User: What is the target, and where does the binder sit on it?

Advisor: The target is the flagellar protein FliJ from Shewanella. The site is a mostly helical surface, mixing nonpolar side chains with polar and charged ones. Every structure and outcome here is a computed prediction, and none comes from an experiment.

User: The target sequence is: MSEPVGQISIEQWLQFEKALQFHAQAKNWDKLVLVNQKMADALKRAGKPNSRSQLLARQSLARTHQQVLQQLNQDKDQLKREMSQFKQQQDGLAAYQMTCASAGVHND

The starting nanobody is: EVQLVESGGGQVETGGSLRLSCQASGSVSSIFFMAWFRQRPGKEREFVATIESLLGSPSYGSSVKGRFTISRDNAKSTVYLQMNSLKPEDTAVYYCYANYGYGDSWGQGTQVTVSS

How does the numbering work?

Advisor: It runs sequentially along each chain, without an antibody numbering scheme. The site spans target Glu11 to Lys38. Every swap is in the binder, and each round builds on the running best and is compared with it.

User: What does p.Tyr97Ile do, in CDR3?

Advisor: It is predicted to weaken binding sharply. Tyr97 rests against target Phe22, whereas isoleucine makes no lasting contact with the target. The shorter, branched side chain probably cannot replace a flat ring there.

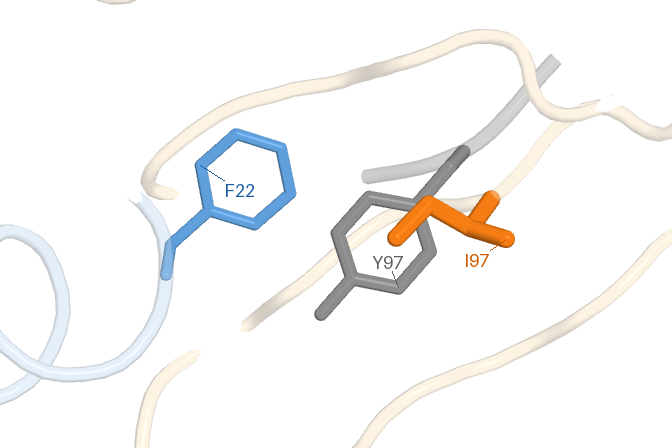
The swap p.Tyr97Ile beside target Phe22, with the old side chain gray, the new one orange and target residues blue. These views use one predicted model apiece and draw its polar contacts as dashes; a bond that most other predictions lack is treated as absent in the text.

User: And p.Glu52Asn, in CDR2?

Advisor: This is predicted to be very damaging. Glu52 hydrogen-bonds to target His23, and the variant has no reliable placement on the target. Asparagine is shorter and uncharged, so reach, charge or both may matter.

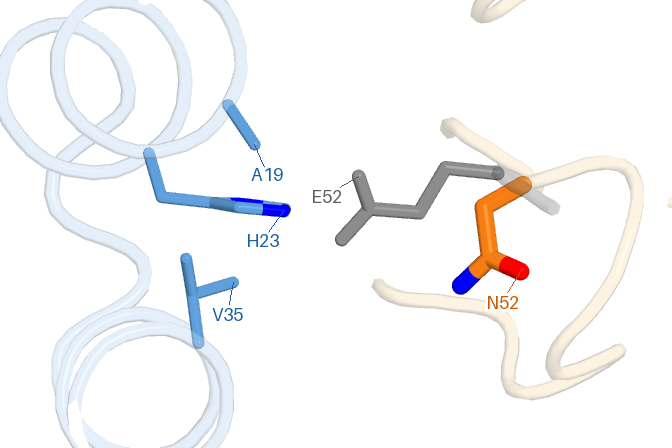
The swap p.Glu52Asn, overlaid on the earlier pose, with target Ala19, His23 and Val35.

User: What about p.Phe33Leu, in CDR1?

Advisor: It is predicted to strengthen binding, and becomes the running best. Phe33 touches target Lys18 and Phe22, while leucine keeps only Phe22. Elsewhere, binder Leu54 picks up target Gln15 and loses Val35, binder Ser57 gains a backbone hydrogen bond to target Lys31, and binder Phe32 leaves target Leu14. A smaller nonpolar side chain may let the loops settle more comfortably.

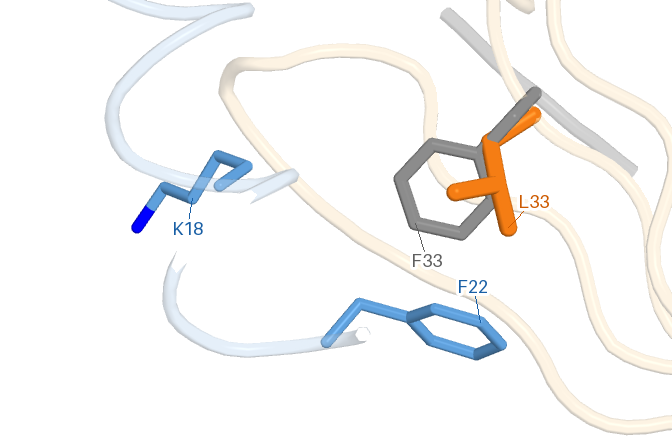
The swap p.Phe33Leu with target Lys18 and Phe22.

User: How does p.Leu55Phe fare, in CDR2?

Advisor: The swap is predicted to weaken binding. Leu55 lies against target Lys31, Leu34, Val35 and Lys38. Phenylalanine gives up Leu34, reaches Phe16 and Ala19, and makes a backbone hydrogen bond to Lys31. Binder Glu52 gains a salt bridge to target Lys31 and binder Ser59 a hydrogen bond to target Asn28, while binder Ser57 loses one to Lys31. These gains leave the decline unexplained, though leucine may simply fit better.

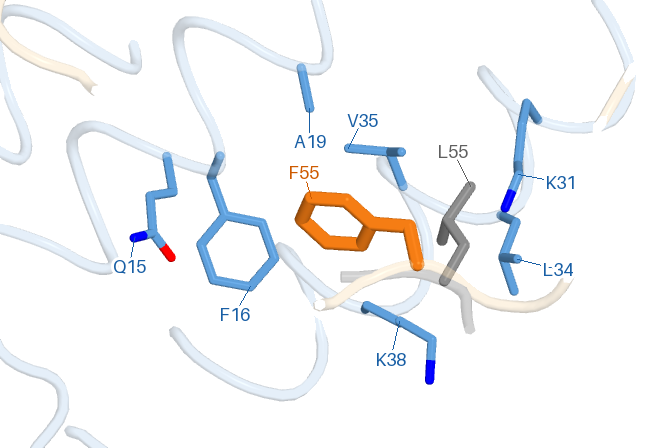
The swap p.Leu55Phe with target Gln15, Phe16, Ala19, Lys31, Leu34, Val35 and Lys38.

User: What happens with p.Ser53Ile and p.Tyr97Arg together?

Advisor: The pair is predicted to be damaging. Position 53 only grazes target Gln15 either way, and arginine loses the tyrosine's contact with target Phe22. The binder shifts: its Ala35 and Phe37 leave Phe22 and its Phe32 leaves Gln15, while its residues 29 to 31 pick up target Glu11 and Gln15. Losing the ring at 97 is a plausible cause, but this round cannot separate the swaps.

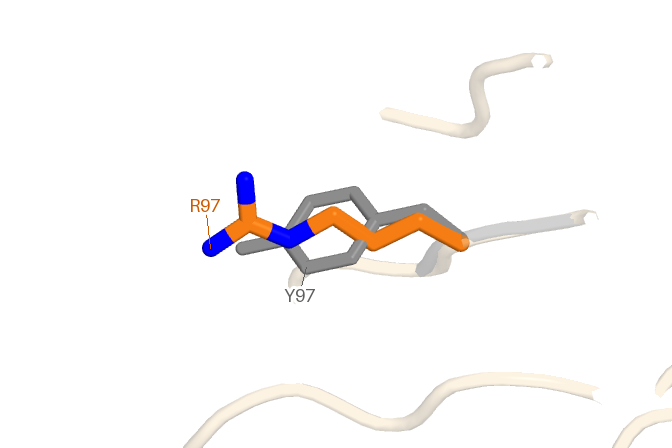
The swap p.Tyr97Arg, with the old binder overlaid on the new pose and no target residue near enough to draw.

User: And p.Phe32Leu with p.Leu54Arg?

Advisor: Together they are predicted to weaken binding greatly. Binder Phe32 leans on target Gln15 and Lys18, and binder Leu54 on target Gln15 and Phe16. No dependable pose emerges for the variant. Removing a ring or placing a charge beside Phe16 could each be responsible.

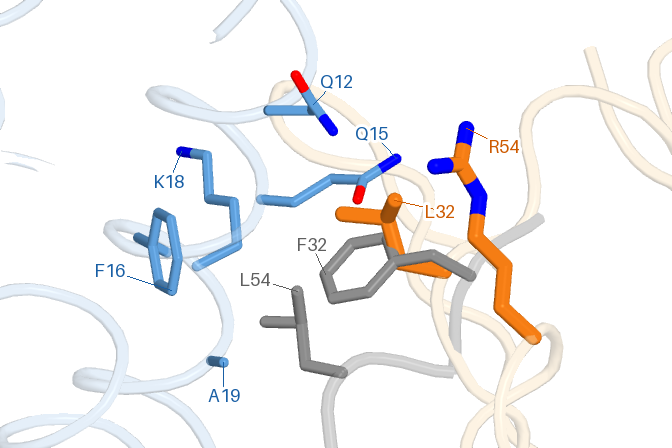
The swaps p.Phe32Leu and p.Leu54Arg, overlaid on the earlier pose, with target Gln12, Gln15, Phe16, Lys18 and Ala19.

User: What if p.Phe32Leu comes with p.Tyr102Trp?

Advisor: That combination is predicted to be highly damaging. Besides changing Phe32, it enlarges the CDR3 ring that touches target Leu14, and the binder's position becomes uncertain. Suspicion falls on the recurring swap at 32, but tryptophan could also be too bulky.

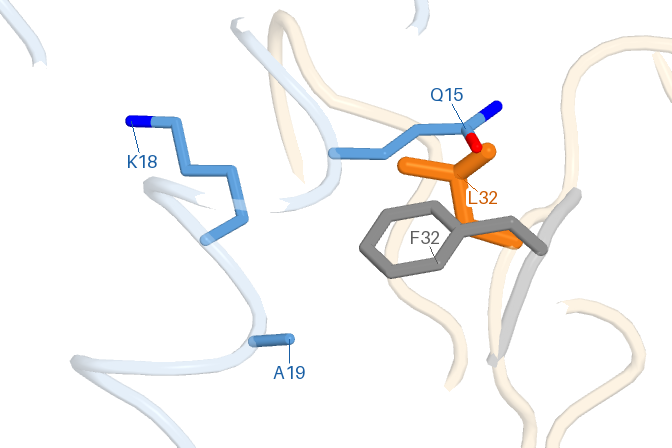
The swap p.Phe32Leu, overlaid on the earlier pose, with target Gln15, Lys18 and Ala19.

User: How about p.Leu33His with p.Ser53Asn?

Advisor: These are predicted to weaken binding severely. Binder Leu33 sits against target Phe22, and Ser53 just brushes target Gln15. The variant cannot be placed with confidence. A polar histidine may suit Phe22 poorly, though the asparagine could contribute.

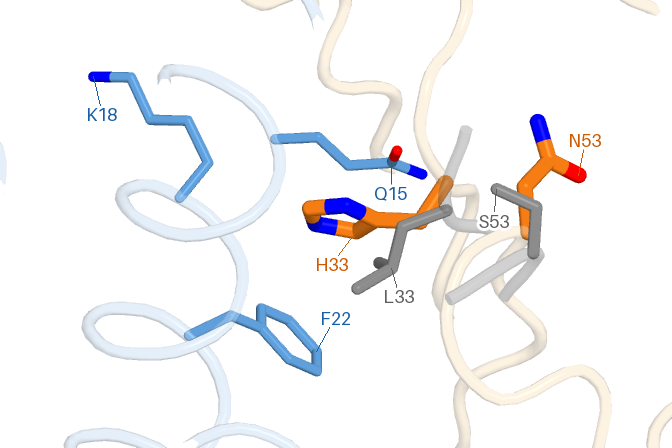
The swaps p.Leu33His and p.Ser53Asn with target Gln15, Lys18 and Phe22.

User: And p.Phe32Leu with p.Leu55Tyr?

Advisor: This pairing is predicted to be very damaging. It alters both the ring beside target Lys18 and the leucine beside target Leu34 and Val35, leaving no trustworthy pose. Phenylalanine at 55 already fares worse than leucine, so tyrosine may share the blame.

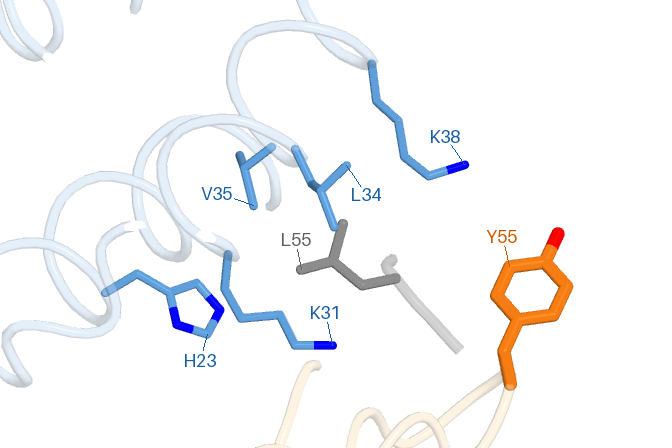
The swap p.Leu55Tyr, overlaid on the earlier pose, with target His23, Lys31, Leu34, Val35 and Lys38.

User: What does p.Leu33Asn do?

Advisor: It is predicted to weaken binding markedly. Where leucine presses on target Phe22, asparagine hardly reaches it. Binder Phe32 regains target Leu14 and binder Ser53 hydrogen-bonds to target Gln15, but binder Ser57 loses its backbone bond to target Lys31. Since asparagine is close to leucine in size, nonpolar character seems to be what position 33 needs.

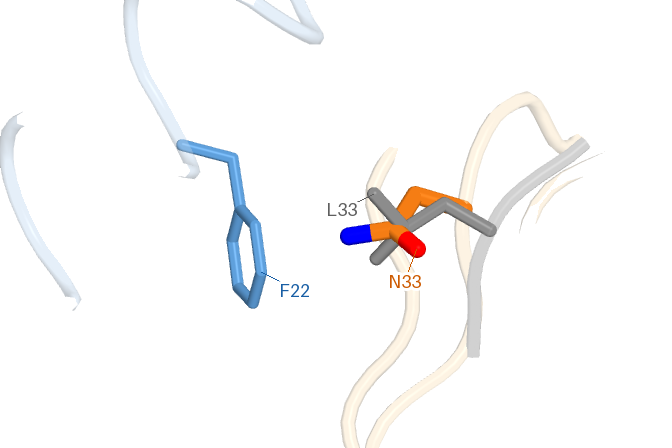
The swap p.Leu33Asn with target Phe22.

User: And p.Phe32Arg?

Advisor: The swap is predicted to be severely damaging. The ring lies along target Gln15 and Lys18, and with arginine no convincing pose remains. Arginine removes that nonpolar surface and brings a positive charge near the lysine, either of which could be costly.

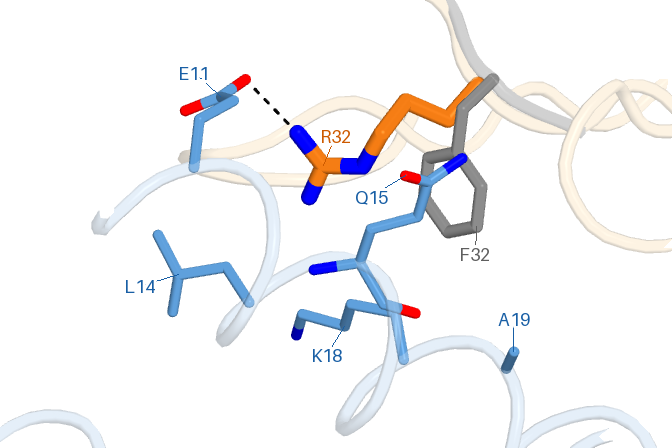
The swap p.Phe32Arg with target Glu11, Leu14, Gln15, Lys18 and Ala19.

User: What about p.Thr50Ser with p.Tyr97Phe?

Advisor: They are predicted to be tolerated, with binding about unchanged, so the running best stays as it is. Both positions keep touching target Phe22, while binder Leu54 adds target Val35 and binder Leu55 adds target His23. This suggests that the ring at 97 matters more than its hydroxyl.

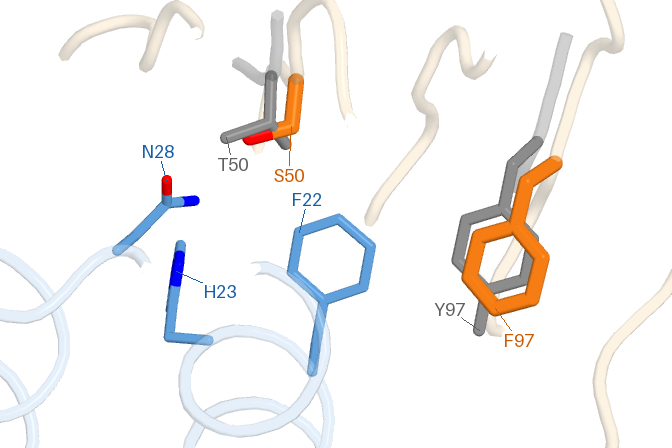
The swaps p.Thr50Ser and p.Tyr97Phe with target Phe22, His23 and Asn28.

User: And p.Ser30Ala with p.Leu33Lys?

Advisor: These are predicted to weaken binding drastically. Binder Ser30 only skims target Glu11, while Leu33 meets target Phe22, and the variant's placement is unreliable. A charge against Phe22 is the likelier problem, given the asparagine result, though neither swap is isolated.

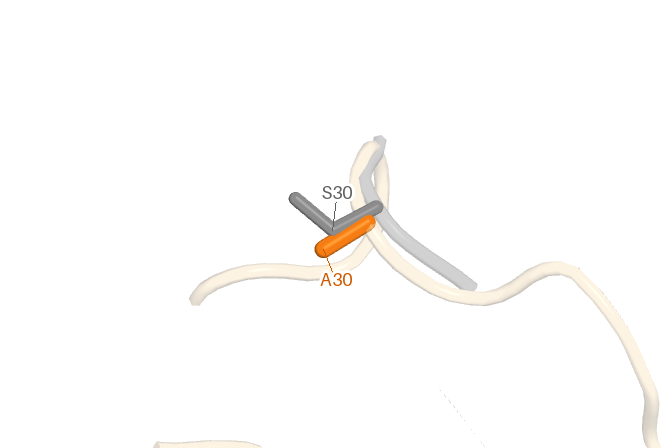
The swap p.Ser30Ala, overlaid on the earlier pose, with no target residue near enough to draw.

User: How do p.Thr50Ser and p.Ser59Thr fare?

Advisor: This CDR2 pair is predicted to be advantageous, and both swaps join p.Phe33Leu in the running best. Position 50 stays against target Phe22. Ser59 touches target Lys31, and threonine adds the loop residue Asn28. Its extra methyl group may fill space there, but neither swap is tried alone, so the credit belongs to the pair.

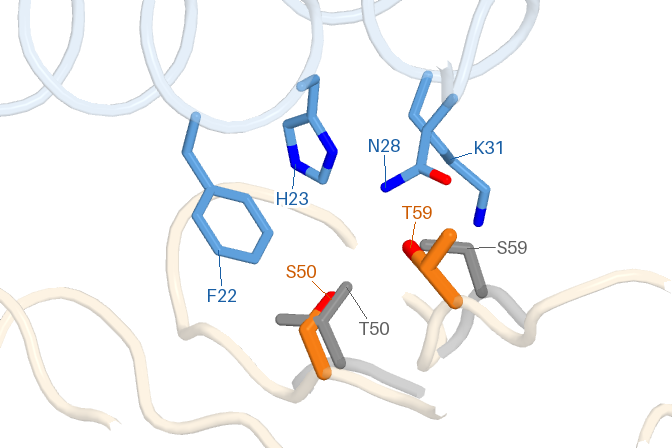
The swaps p.Thr50Ser and p.Ser59Thr with target Phe22, His23, Asn28 and Lys31.

User: What about p.Ser30Ala with p.Asn99Leu?

Advisor: The combination is predicted to be strongly damaging. Binder Ser30 is only marginally in contact with target Glu11, and Asn99 in CDR3 rests on target Lys18. The variant has no credible pose. Leucine may suit the lysine's surroundings poorly, but alanine at 30 appears in both this decline and an earlier one.

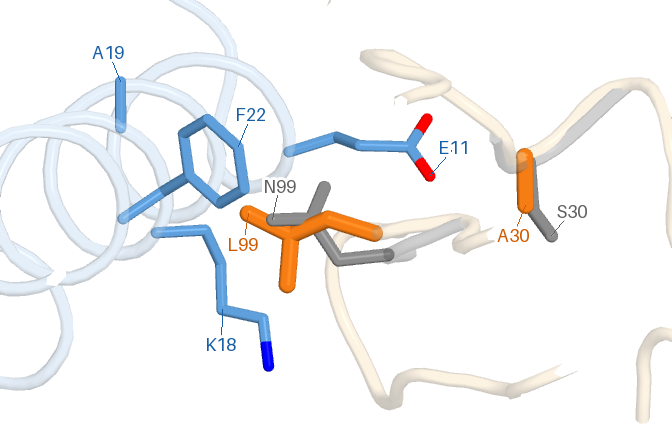
The swaps p.Ser30Ala and p.Asn99Leu, overlaid on the earlier pose, with target Glu11, Lys18, Ala19 and Phe22.

User: And p.Ser53Tyr with p.Leu54Thr?

Advisor: They are predicted to weaken binding greatly. Binder Ser53 sits at the edge of target Gln15, and Leu54 covers target Gln15 and Phe16. The variant's position is left in doubt. Tyrosine might crowd the loop, or threonine might offer Phe16 too little nonpolar surface.

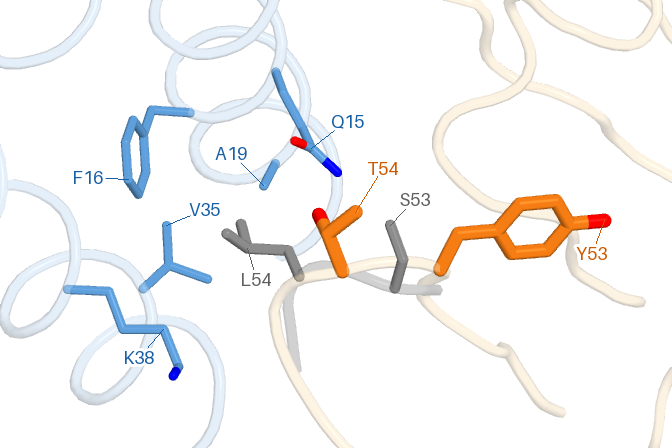
The swaps p.Ser53Tyr and p.Leu54Thr, overlaid on the earlier pose, with target Gln15, Phe16, Ala19, Val35 and Lys38.

User: Which design comes out best overall?

Advisor: The one carrying p.Phe33Leu, p.Thr50Ser and p.Ser59Thr. It is predicted to bind far more strongly than the starting nanobody, with a confidently modelled interface.

Its sequence is: EVQLVESGGGQVETGGSLRLSCQASGSVSSIFLMAWFRQRPGKEREFVASIESLLGSPTYGSSVKGRFTISRDNAKSTVYLQMNSLKPEDTAVYYCYANYGYGDSWGQGTQVTVSS

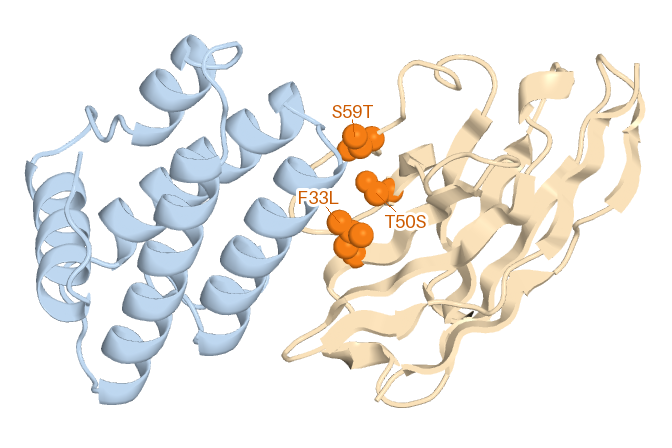
The whole final complex, with the target pale blue, the binder pale orange and the side chains that differ from the start as orange spheres.

User: What does this target want from a binder?

Advisor: The predictions favor a largely nonpolar cradle around target Phe22, formed by binder Leu33, Ala35, Ser50 and Tyr97, with framework Phe37 and Phe47. Position 33 does best with leucine, and 97 with an aromatic ring.

Around that cradle, they favor binder Phe32 against target Gln15 and Lys18, Glu52 bonding to target His23, and Leu55 against target Leu34 and Val35. Thr59, paired with Ser50, suits target Asn28 and Lys31. Binder Leu54, Asn99 and Tyr102 also look worth keeping, though they change only in paired swaps.

The predictions argue against polar or charged side chains at 33, losing the ring at 97, arginine at 32, asparagine at 52 and aromatic bulk at 55.